# Substitutions in a nanobody against a BrnT family toxin

The target was a bacterial BrnT family toxin.

Target sequence: MKFVWDEHKNQINIKKHGVSFDEAKEVFDGSPLVYFDVDSSLNEDRYIAIGFSGARLLAVAFVNRDAGTTRIISARKALKSEEKRYGRGY

Starting nanobody (both chains numbered sequentially): QVKLEESGGGLVQAGGSLRLSCAASGSTDSLFAVGWFRQAPGKEREFVADIILKIDMKYYADSVKGRFTIYRDNYKNTVYLQMNSLKPEDTAVYYCNARDRRAGEDYWGQGTQVTVSS

Here is the predicted structure of the unmutated complex.
């Protein structure tokens, strides 16, 4: 799987959320819970992956550009509600 | 509404193989993911495998990695679970789950029994 992102947005995300997109891509090495982001998918299909980066549970917003290419949009620590959803499996 | 029908379950000896099918019918155009769950008697339902249809992104529970493969038919509304190297602990009712792009809409099949004997 190939990852791309806007480096300026990565720097903003680090400042705002304390999560780099380099860390965020680790979520995709595990077994994340992925669901469709209905509120953000008006012009393009957006997904949220909830999974571990090794150290912590993250929520990673992404889009699929081409087959095998994932663009990371934002990343943050999972909310409590998302932690519960991840623990249930759906 | 979406209807899911599982098939392919049965009795098999340990080390054997089965292929489960999940056929979706009805208003299927808005589904974005299909997955498999299982429930053994007296246990909570557990995740087995998931496929995000449009991007072909696949995930597996650790207990089945390397033994089970989820995939879809490109021309039909059917998702398969190929189960190899079956163990007695794989004995369960297997449920197909489909998730809709519209929030809060999940669909479940009635389940298919898989029994693995030693």
């Amino acid at each position: 799987m190939k990852f791309v992102w806007d480096e300026h947005k990565n720097q903003i995300n680090i400042k705002k959320h304390g999560v780099s997109f380099d860390e965020a891509k680790e979520v995709f090495d595990g077994s994340p819970l992925v669901y469709f982001d209905v509120d953000s998918s008006l012009n393009e299909d957006r997904y949220i992956a909830i999974g571990f980066s090794g150290a912590r549970l993250l929520a990673v917003a992404f889009v699929n550009r081409d087959a095998g290419t994932t663009r990371i949009i934002s990343a943050r620590k999972a909310l409590k509600s998302e932690e519960k959803r991840y623990g249930r499996g759906y | 509404q979406v209807k899911l029908e599982e098939s392919g379950g049965g009795l098999v000896q340990a080390g054997g193989s089965l292929r489960l099918s999940c056929a979706a019918s009805g208003s299927t155009d808005s589904l974005f993911a299909v997955g498999w769950f299982r429930q053994a008697p007296g246990k909570e339902r557990e995740f087995v495998a998931d496929i995000i249809l449009k991007i072909d992104m696949k995930y597996y529970a650790d207990s089945v990695k390397g033994r089970f493969t989820i995939y879809r038919d490109n021309y039909k509304n059917t998702v398969y679970l190929q189960m190899n190297s079956l163990k007695p602990e794989d004995t369960a009712v297997y449920y197909c789950n489909a998730r809709d792009r519209r929030a809060g809409e999940d669909y479940w099949g009635q389940g298919t029994q898989v029994t693995v004997s030693s």

Nothing here was measured: all structures and outcomes came from computational prediction.

## 1. Arg99→Met

Against the target, the Arg99→Met mutant was predicted to perform far worse than the reference, initially the starting nanobody. In CDR3, Arg99 had hydrogen-bonded to the backbone of target Val34 and packed against target Tyr90. The mutant could not be placed reliably on the toxin. Methionine is long but has no side-chain hydrogen-bond donor, which may explain the loss.

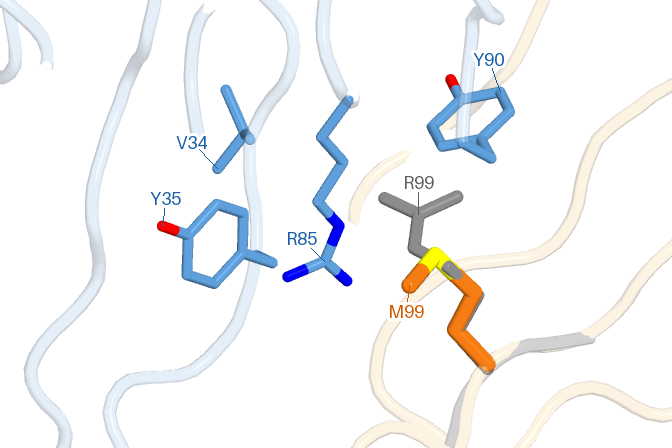
Arg99→Met overlaid on the reference pose near target Val34, Tyr35, Arg85 and Tyr90, with the old side chain gray, the new one orange and target residues blue. Dashes in these pictures mark polar contacts in a single prediction; the discussion ignores those that don't recur across predictions.

## 2. Ser30→Asp

With Ser30→Asp, predicted binding stayed about where it was. Neither residue made a lasting contact with the toxin from this CDR1 position, so the added negative charge apparently had little to attract or repel. The reference was unchanged.

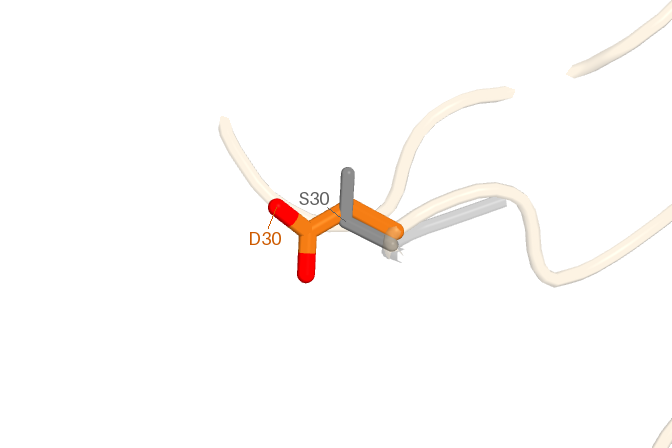
Ser30→Asp, with no target residue near enough to draw.

## 3. Ile52→Phe

Ile52→Phe amounted to a large predicted setback. The CDR2 isoleucine had rested against Val34 and Tyr47, both on strands of the target, whereas the mutant had no dependable bound structure. Phenylalanine is also hydrophobic, so its bulk and shape were the likelier problem.

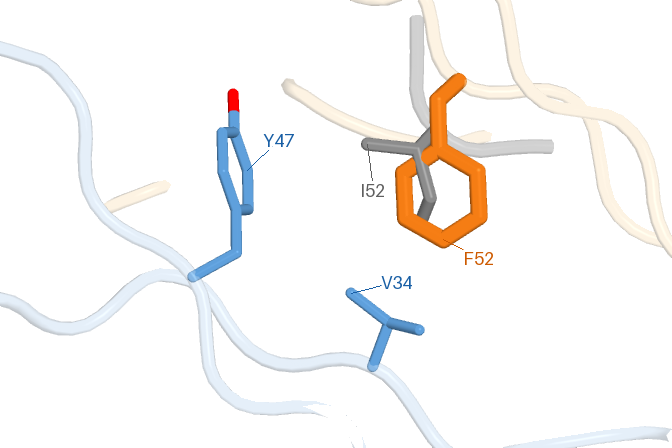
Ile52→Phe beside target Val34 and Tyr47.

## 4. Asp50→Pro

Introduced into this binder, Asp50→Pro was a neutral change for predicted binding. Neither side chain at this CDR2 position touched the target consistently. Nanobody Trp108 gained a contact with target Tyr90, without evident benefit, and Asp50 was retained.

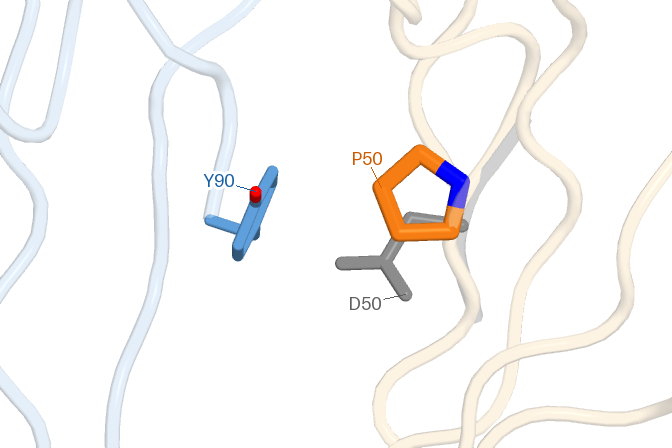
Asp50→Pro near target Tyr90.

## 5. Leu31→Ile

Once Leu31→Ile was made, the modelled interaction with the target was strengthened, and this mutant became the reference. Neither isomer made steady contact with the toxin, so direct contacts did not explain the gain. Branching closer to the backbone may have influenced the shape of CDR1 next to the nanobody's interface residue Phe32.

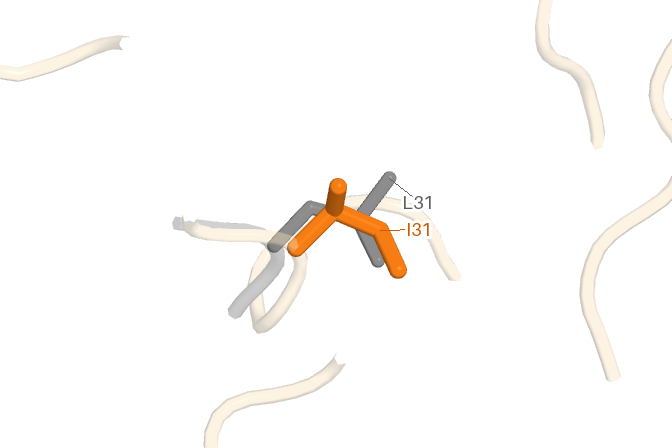
Leu31→Ile, with no target residue within drawing range.

## 6. Asp50→Phe

The Asp50→Phe mutant, built from the new reference, was predicted to be neither stronger nor weaker as a binder and was not kept. In this background Asp50 had hydrogen-bonded to target Tyr90; phenylalanine leaned on target Val34 instead.

On the nanobody, Phe32 gained contact with target Tyr47 and Phe47 with target Ser31, while Arg99 added a hydrogen bond to the backbone of target Gly89. Nanobody Tyr59 lost contact with target Val34. These exchanges seemed to balance out.

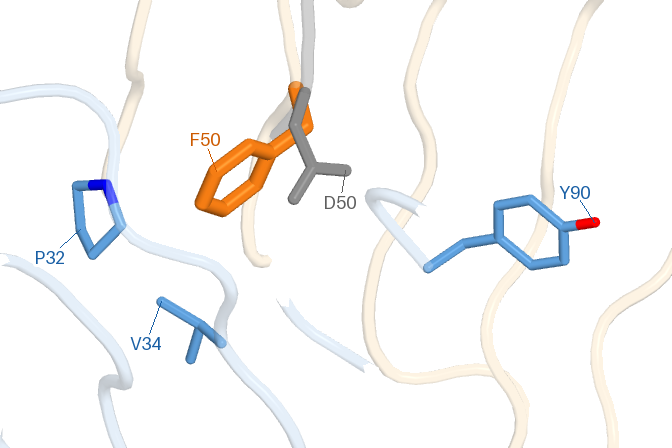
Asp50→Phe with target Pro32, Val34 and Tyr90.

## 7. Lys54→Leu

Against the target, the Lys54→Leu form performed far worse than the reference in the prediction. The CDR2 lysine had lain against Asp45, in a target loop, and formed a salt bridge with it. Leucine only grazed target Asp45 and Tyr47.

Nanobody Arg101 formed a salt bridge to that aspartate, and nanobody Phe32 and Trp108 picked up target Tyr47 and Tyr90, respectively. None of this compensated, suggesting that the positive charge was needed at position 54 itself.

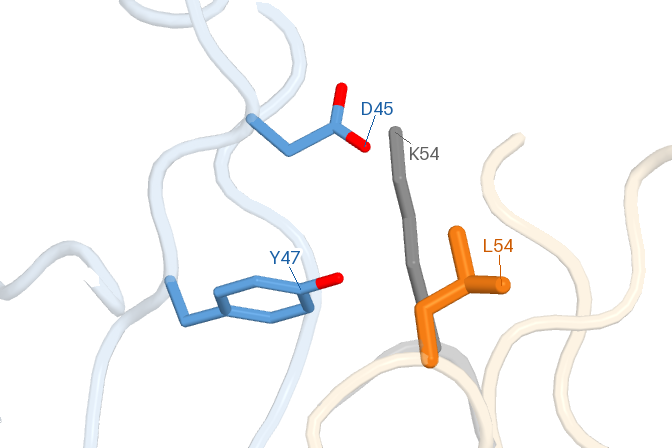
Lys54→Leu beside target Asp45 and Tyr47.

## 8. Arg99→Asn

Predicted binding fell sharply with Arg99→Asn, and no trustworthy complex emerged. Asparagine can donate hydrogen bonds, but it was probably too short to reproduce arginine's bond to the backbone of target Val34 while also lying against target Tyr90.

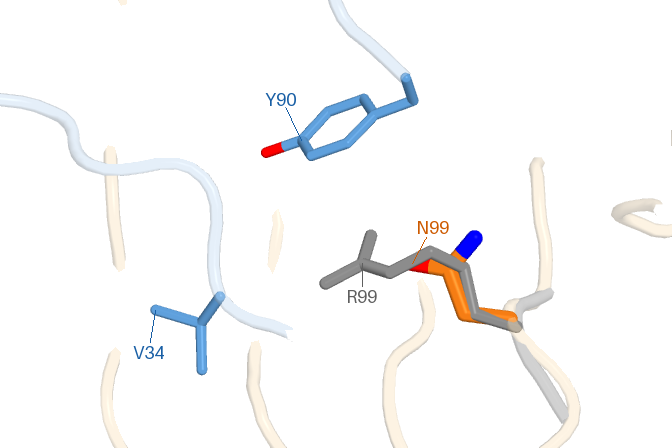
Arg99→Asn overlaid on the reference pose, with target Val34 and Tyr90.

## 9. Arg101→Asp

In sum, Arg101→Asp was a major computed setback. The CDR3 arginine had packed against target Phe36, and the mutant's position on the toxin was uncertain. Aspartate offers little surface to an aromatic ring. It may also have been repelled by target Asp45, with which Arg101 had paired in the starting design.

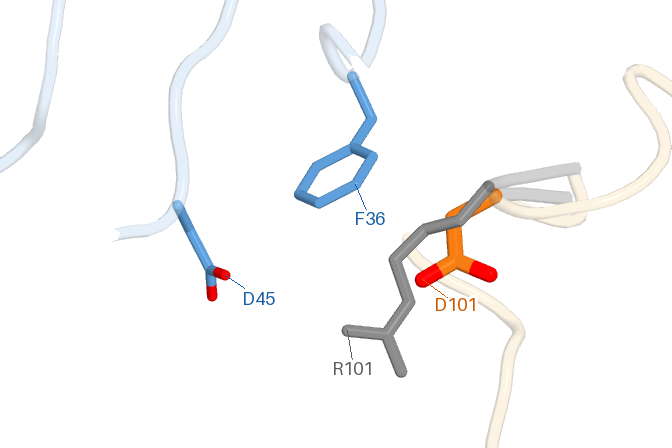
Arg101→Asp near target Phe36 and Asp45.

## 10. Ile52→Leu

In this binder, Ile52→Leu was a severe setback for expected binding. Isoleucine had touched both Val34 and Tyr47 of the target, while leucine kept only Val34. New contacts from nanobody Phe32 to target Tyr47 and from Arg101 to target Asp45, the latter a salt bridge, did not rescue it. Since the isomers match in size, the site appeared sensitive to where the side chain branched.

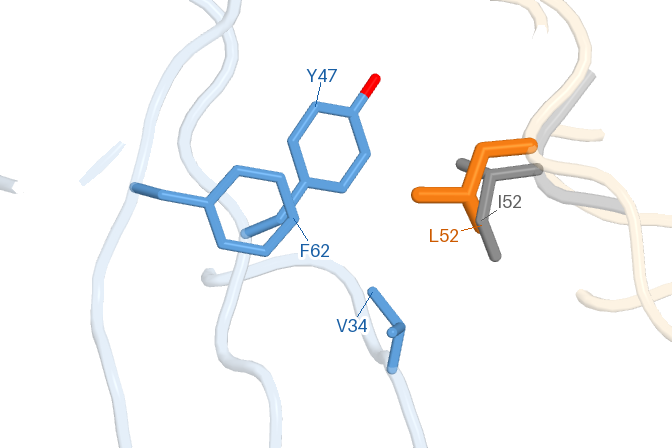
Ile52→Leu among target Val34, Tyr47 and Phe62.

## 11. Ile52→Asn

After Ile52→Asn, the predicted interaction was badly undermined, leaving no credible binding mode. A polar amide was presumably a poor replacement for the hydrocarbon that had covered target Val34 and Tyr47. Asparagine also lacks isoleucine's branch at the β-carbon.

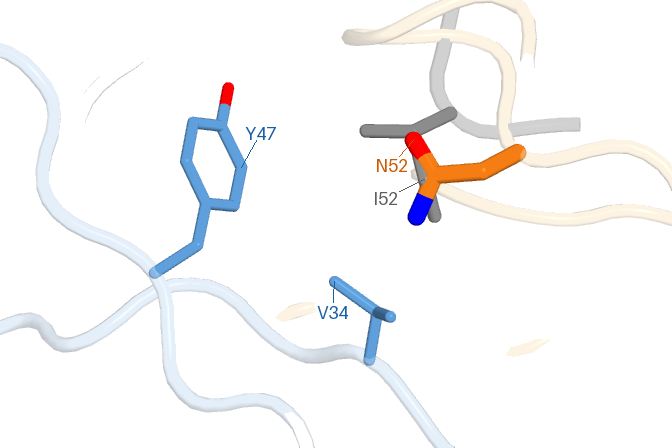
Ile52→Asn facing target Val34 and Tyr47.

## 12. Met57→Glu

Made from the reference, the Met57→Glu mutant was predicted to be much the weaker binder and did not settle into a convincing complex. The CDR2 methionine had nestled against target Met1 and Phe62. Placing a carboxylate against these nonpolar side chains would probably cost hydration with little gained in return.

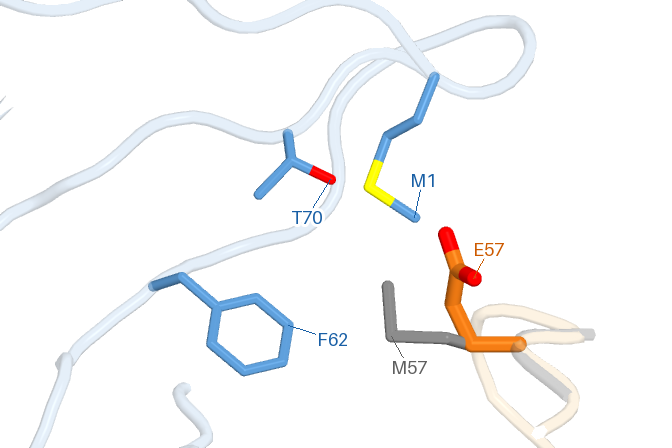
Met57→Glu overlaid on the reference pose, with target Met1, Phe62 and Thr70.

## 13. Arg99→Gly

Against the target, the Arg99→Gly form was computed to fare far worse than the reference, with no reliable docking arrangement. Glycine removed the side chain that had reached the target's Val34 backbone and Tyr90 ring. Taken with the methionine and asparagine mutants, this suggested that the position needed both length and a hydrogen-bond donor.

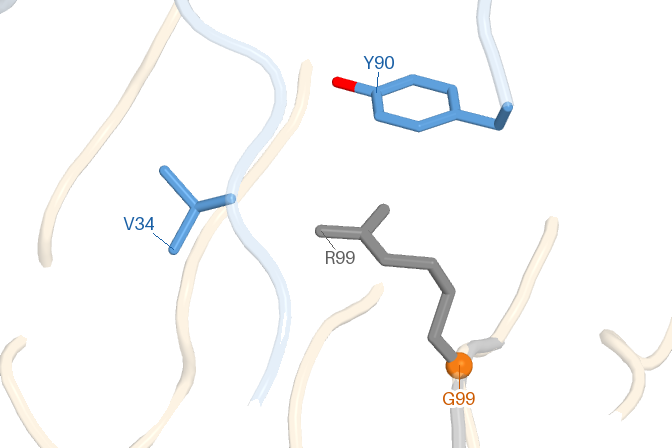
Arg99→Gly overlaid on the reference pose, near target Val34 and Tyr90.

## 14. Tyr59→His

With Tyr59→His, predicted binding went up, and the mutant became the reference, carrying Ile31 and His59. The CDR2 tyrosine had contacted target Ser31, Pro32 and Val34; the smaller histidine kept the first two, both loop residues. Elsewhere, nanobody Asp106 and Trp108 came to rest against target Tyr90. The gain may have come from that adjustment more than from the histidine's own contacts.

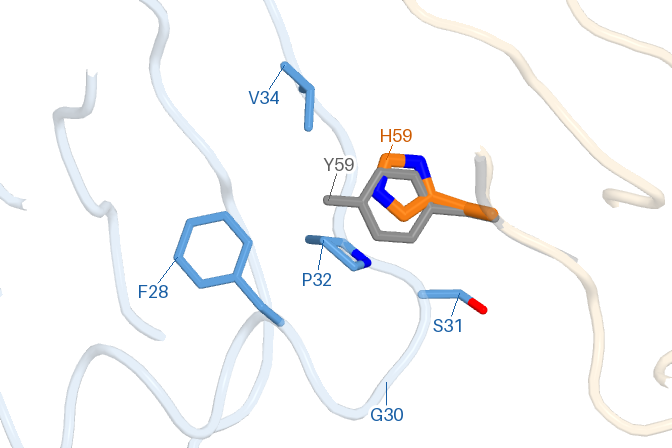
Tyr59→His with target Phe28, Gly30, Ser31, Pro32 and Val34.

## 15. Asp106→Asn

Asp106→Asn came out as a predicted improvement and joined Ile31 and His59 in the reference. Both side chains packed against target Tyr90 from CDR3, so the contacts alone did not account for the difference. A neutral amide may have been easier than a carboxylate to shield from water beside the aromatic ring.

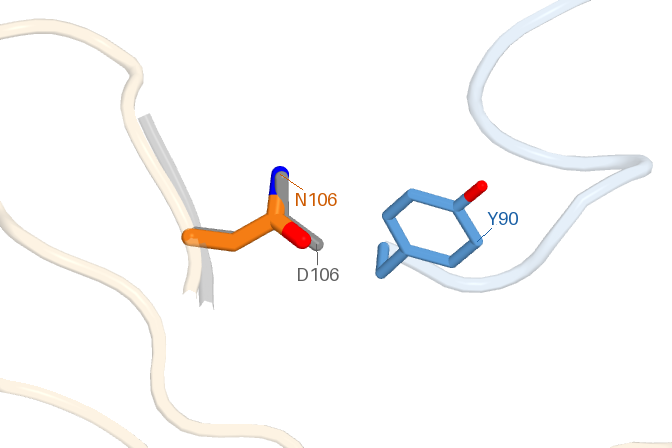
Asp106→Asn beside target Tyr90.

## 16. Phe32→Trp

Introduced into this binder, Phe32→Trp was a large setback for modelled binding. The CDR1 phenylalanine had packed against target Tyr35 and Phe36. Tryptophan kept both and added target Val34, and nanobody Lys65 gained a hydrogen bond to target Ser31.

However, nanobody His59 lost contact with that serine, and Arg99 lost its hydrogen bond to the backbone of target Val34. The larger ring may have displaced an interaction worth more than those it added.

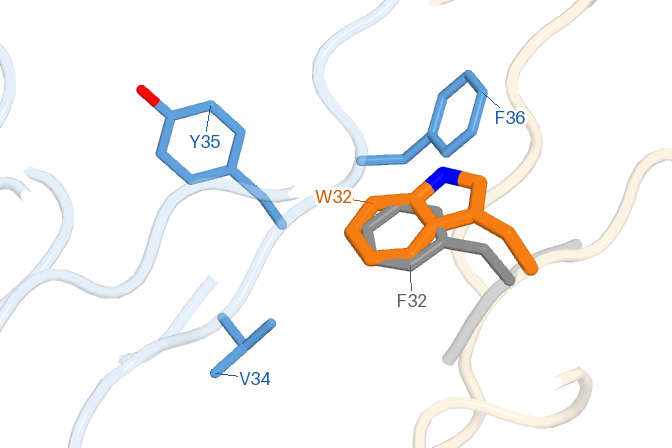
Phe32→Trp against target Val34, Tyr35 and Phe36.

## 17. His59→Tyr

Once His59→Tyr was made, the predicted interaction remained about as in the reference, so His59 stayed. Here histidine had touched target Ser31, Pro32 and Val34, and tyrosine touched only the first two. Histidine's earlier advantage did not reappear with Asn106 present, suggesting that it was either context-dependent or uncertain. Either ring seemed to suit this target loop.

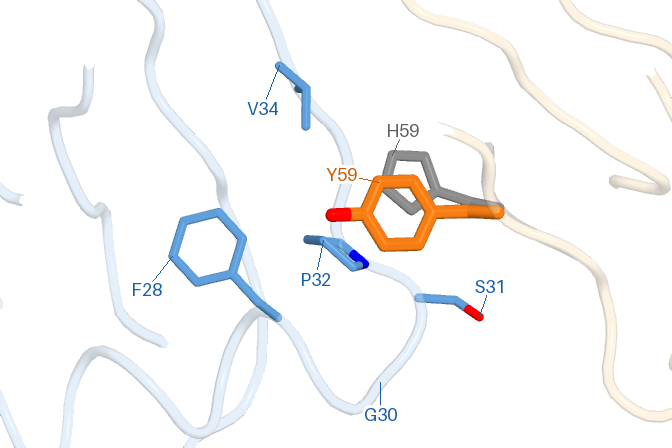
His59→Tyr with target Phe28, Gly30, Ser31, Pro32 and Val34.

## 18. Ile52→Leu

The Ile52→Leu mutant was rebuilt from the current reference and was predicted to be the weaker binder, though by less than before. This time leucine preserved the contacts with target Val34 and Tyr47, but nanobody Ile55 lost its contact with target Phe62. The altered branching may have disturbed neighbouring CDR2 packing, and Ile52 was retained.

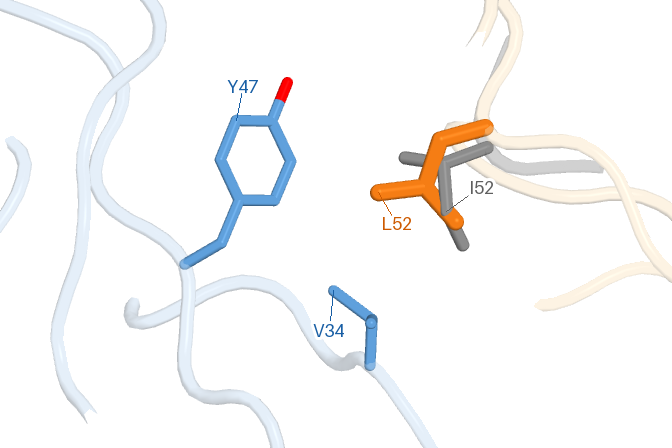
Ile52→Leu beside target Val34 and Tyr47.

## 19. Arg101→Lys

Against the target, the Arg101→Lys form was predicted to perform on a par with the reference and was not carried forward. Lysine packed against target Phe36 as arginine had. Set beside the aspartate mutant, this suggested that a long, positively charged side chain sufficed, with no specific need for a guanidinium group.

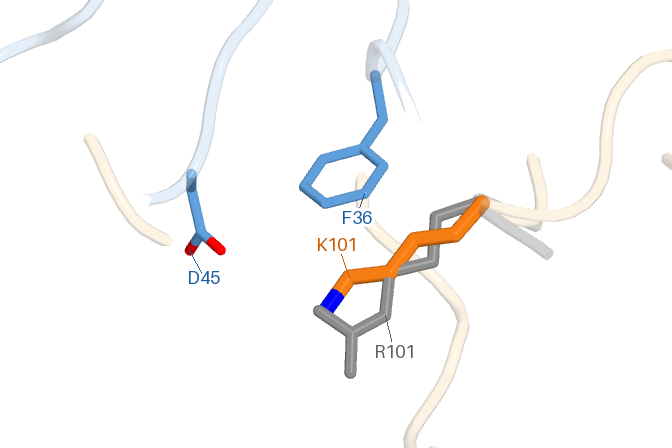
Arg101→Lys near target Phe36 and Asp45.

## Final design and what the target favors

The best design carried Leu31→Ile, Tyr59→His and Asp106→Asn. It was predicted to bind far better than the starting nanobody, with a confidently modelled interface.

Final sequence: QVKLEESGGGLVQAGGSLRLSCAASGSTDSIFAVGWFRQAPGKEREFVADIILKIDMKHYADSVKGRFTIYRDNYKNTVYLQMNSLKPEDTAVYYCNARDRRAGENYWGQGTQVTVSS

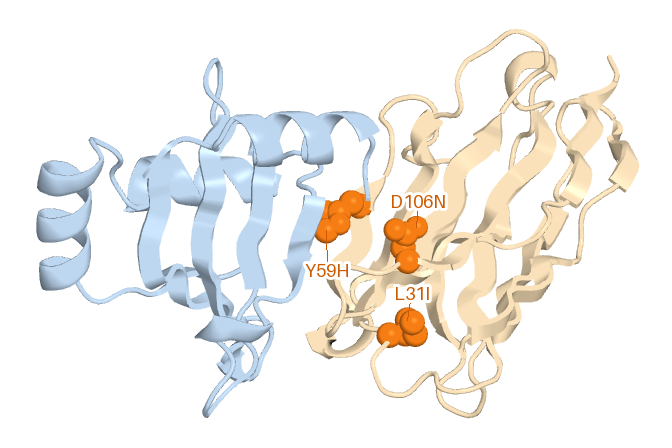
The final complex, with the target pale blue, the nanobody pale orange and side chains that differ from the start as orange spheres.

The predictions favored closely fitted hydrophobic residues over the toxin's strands. Nanobody Ile52 covered target Val34 and Tyr47, and neither leucine, phenylalanine nor asparagine matched it. Nanobody Phe32 suited target Tyr35 and Phe36 better than the bulkier tryptophan. Nanobody Met57 lay against target Met1, Phe28 and Phe62, a nonpolar patch where glutamate fared badly. Nanobody Ile55, never substituted, contacted target Tyr47, Phe62 and Asn64.

They also favored three long, basic nanobody side chains: Arg99 for the target's Val34 backbone and Tyr90, Lys54 for target Asp45, and arginine or lysine at 101 for target Phe36.

At target Tyr90, neutral Asn106 was preferred to aspartate, alongside the nanobody's framework residues Phe37 and Trp108. The target's Ser31–Pro32 loop accepted histidine or tyrosine at nanobody position 59, with a backbone hydrogen bond from Tyr60 next to it. Nanobody positions 30 and 50 tolerated the substitutions tried, and isoleucine was favored at 31 despite making no steady contact.

The predictions argued against removing the basic side chains, putting acids at nanobody positions 57 or 101, and enlarging or reshaping the hydrophobic residues at 32 and 52, even where doing so added contacts.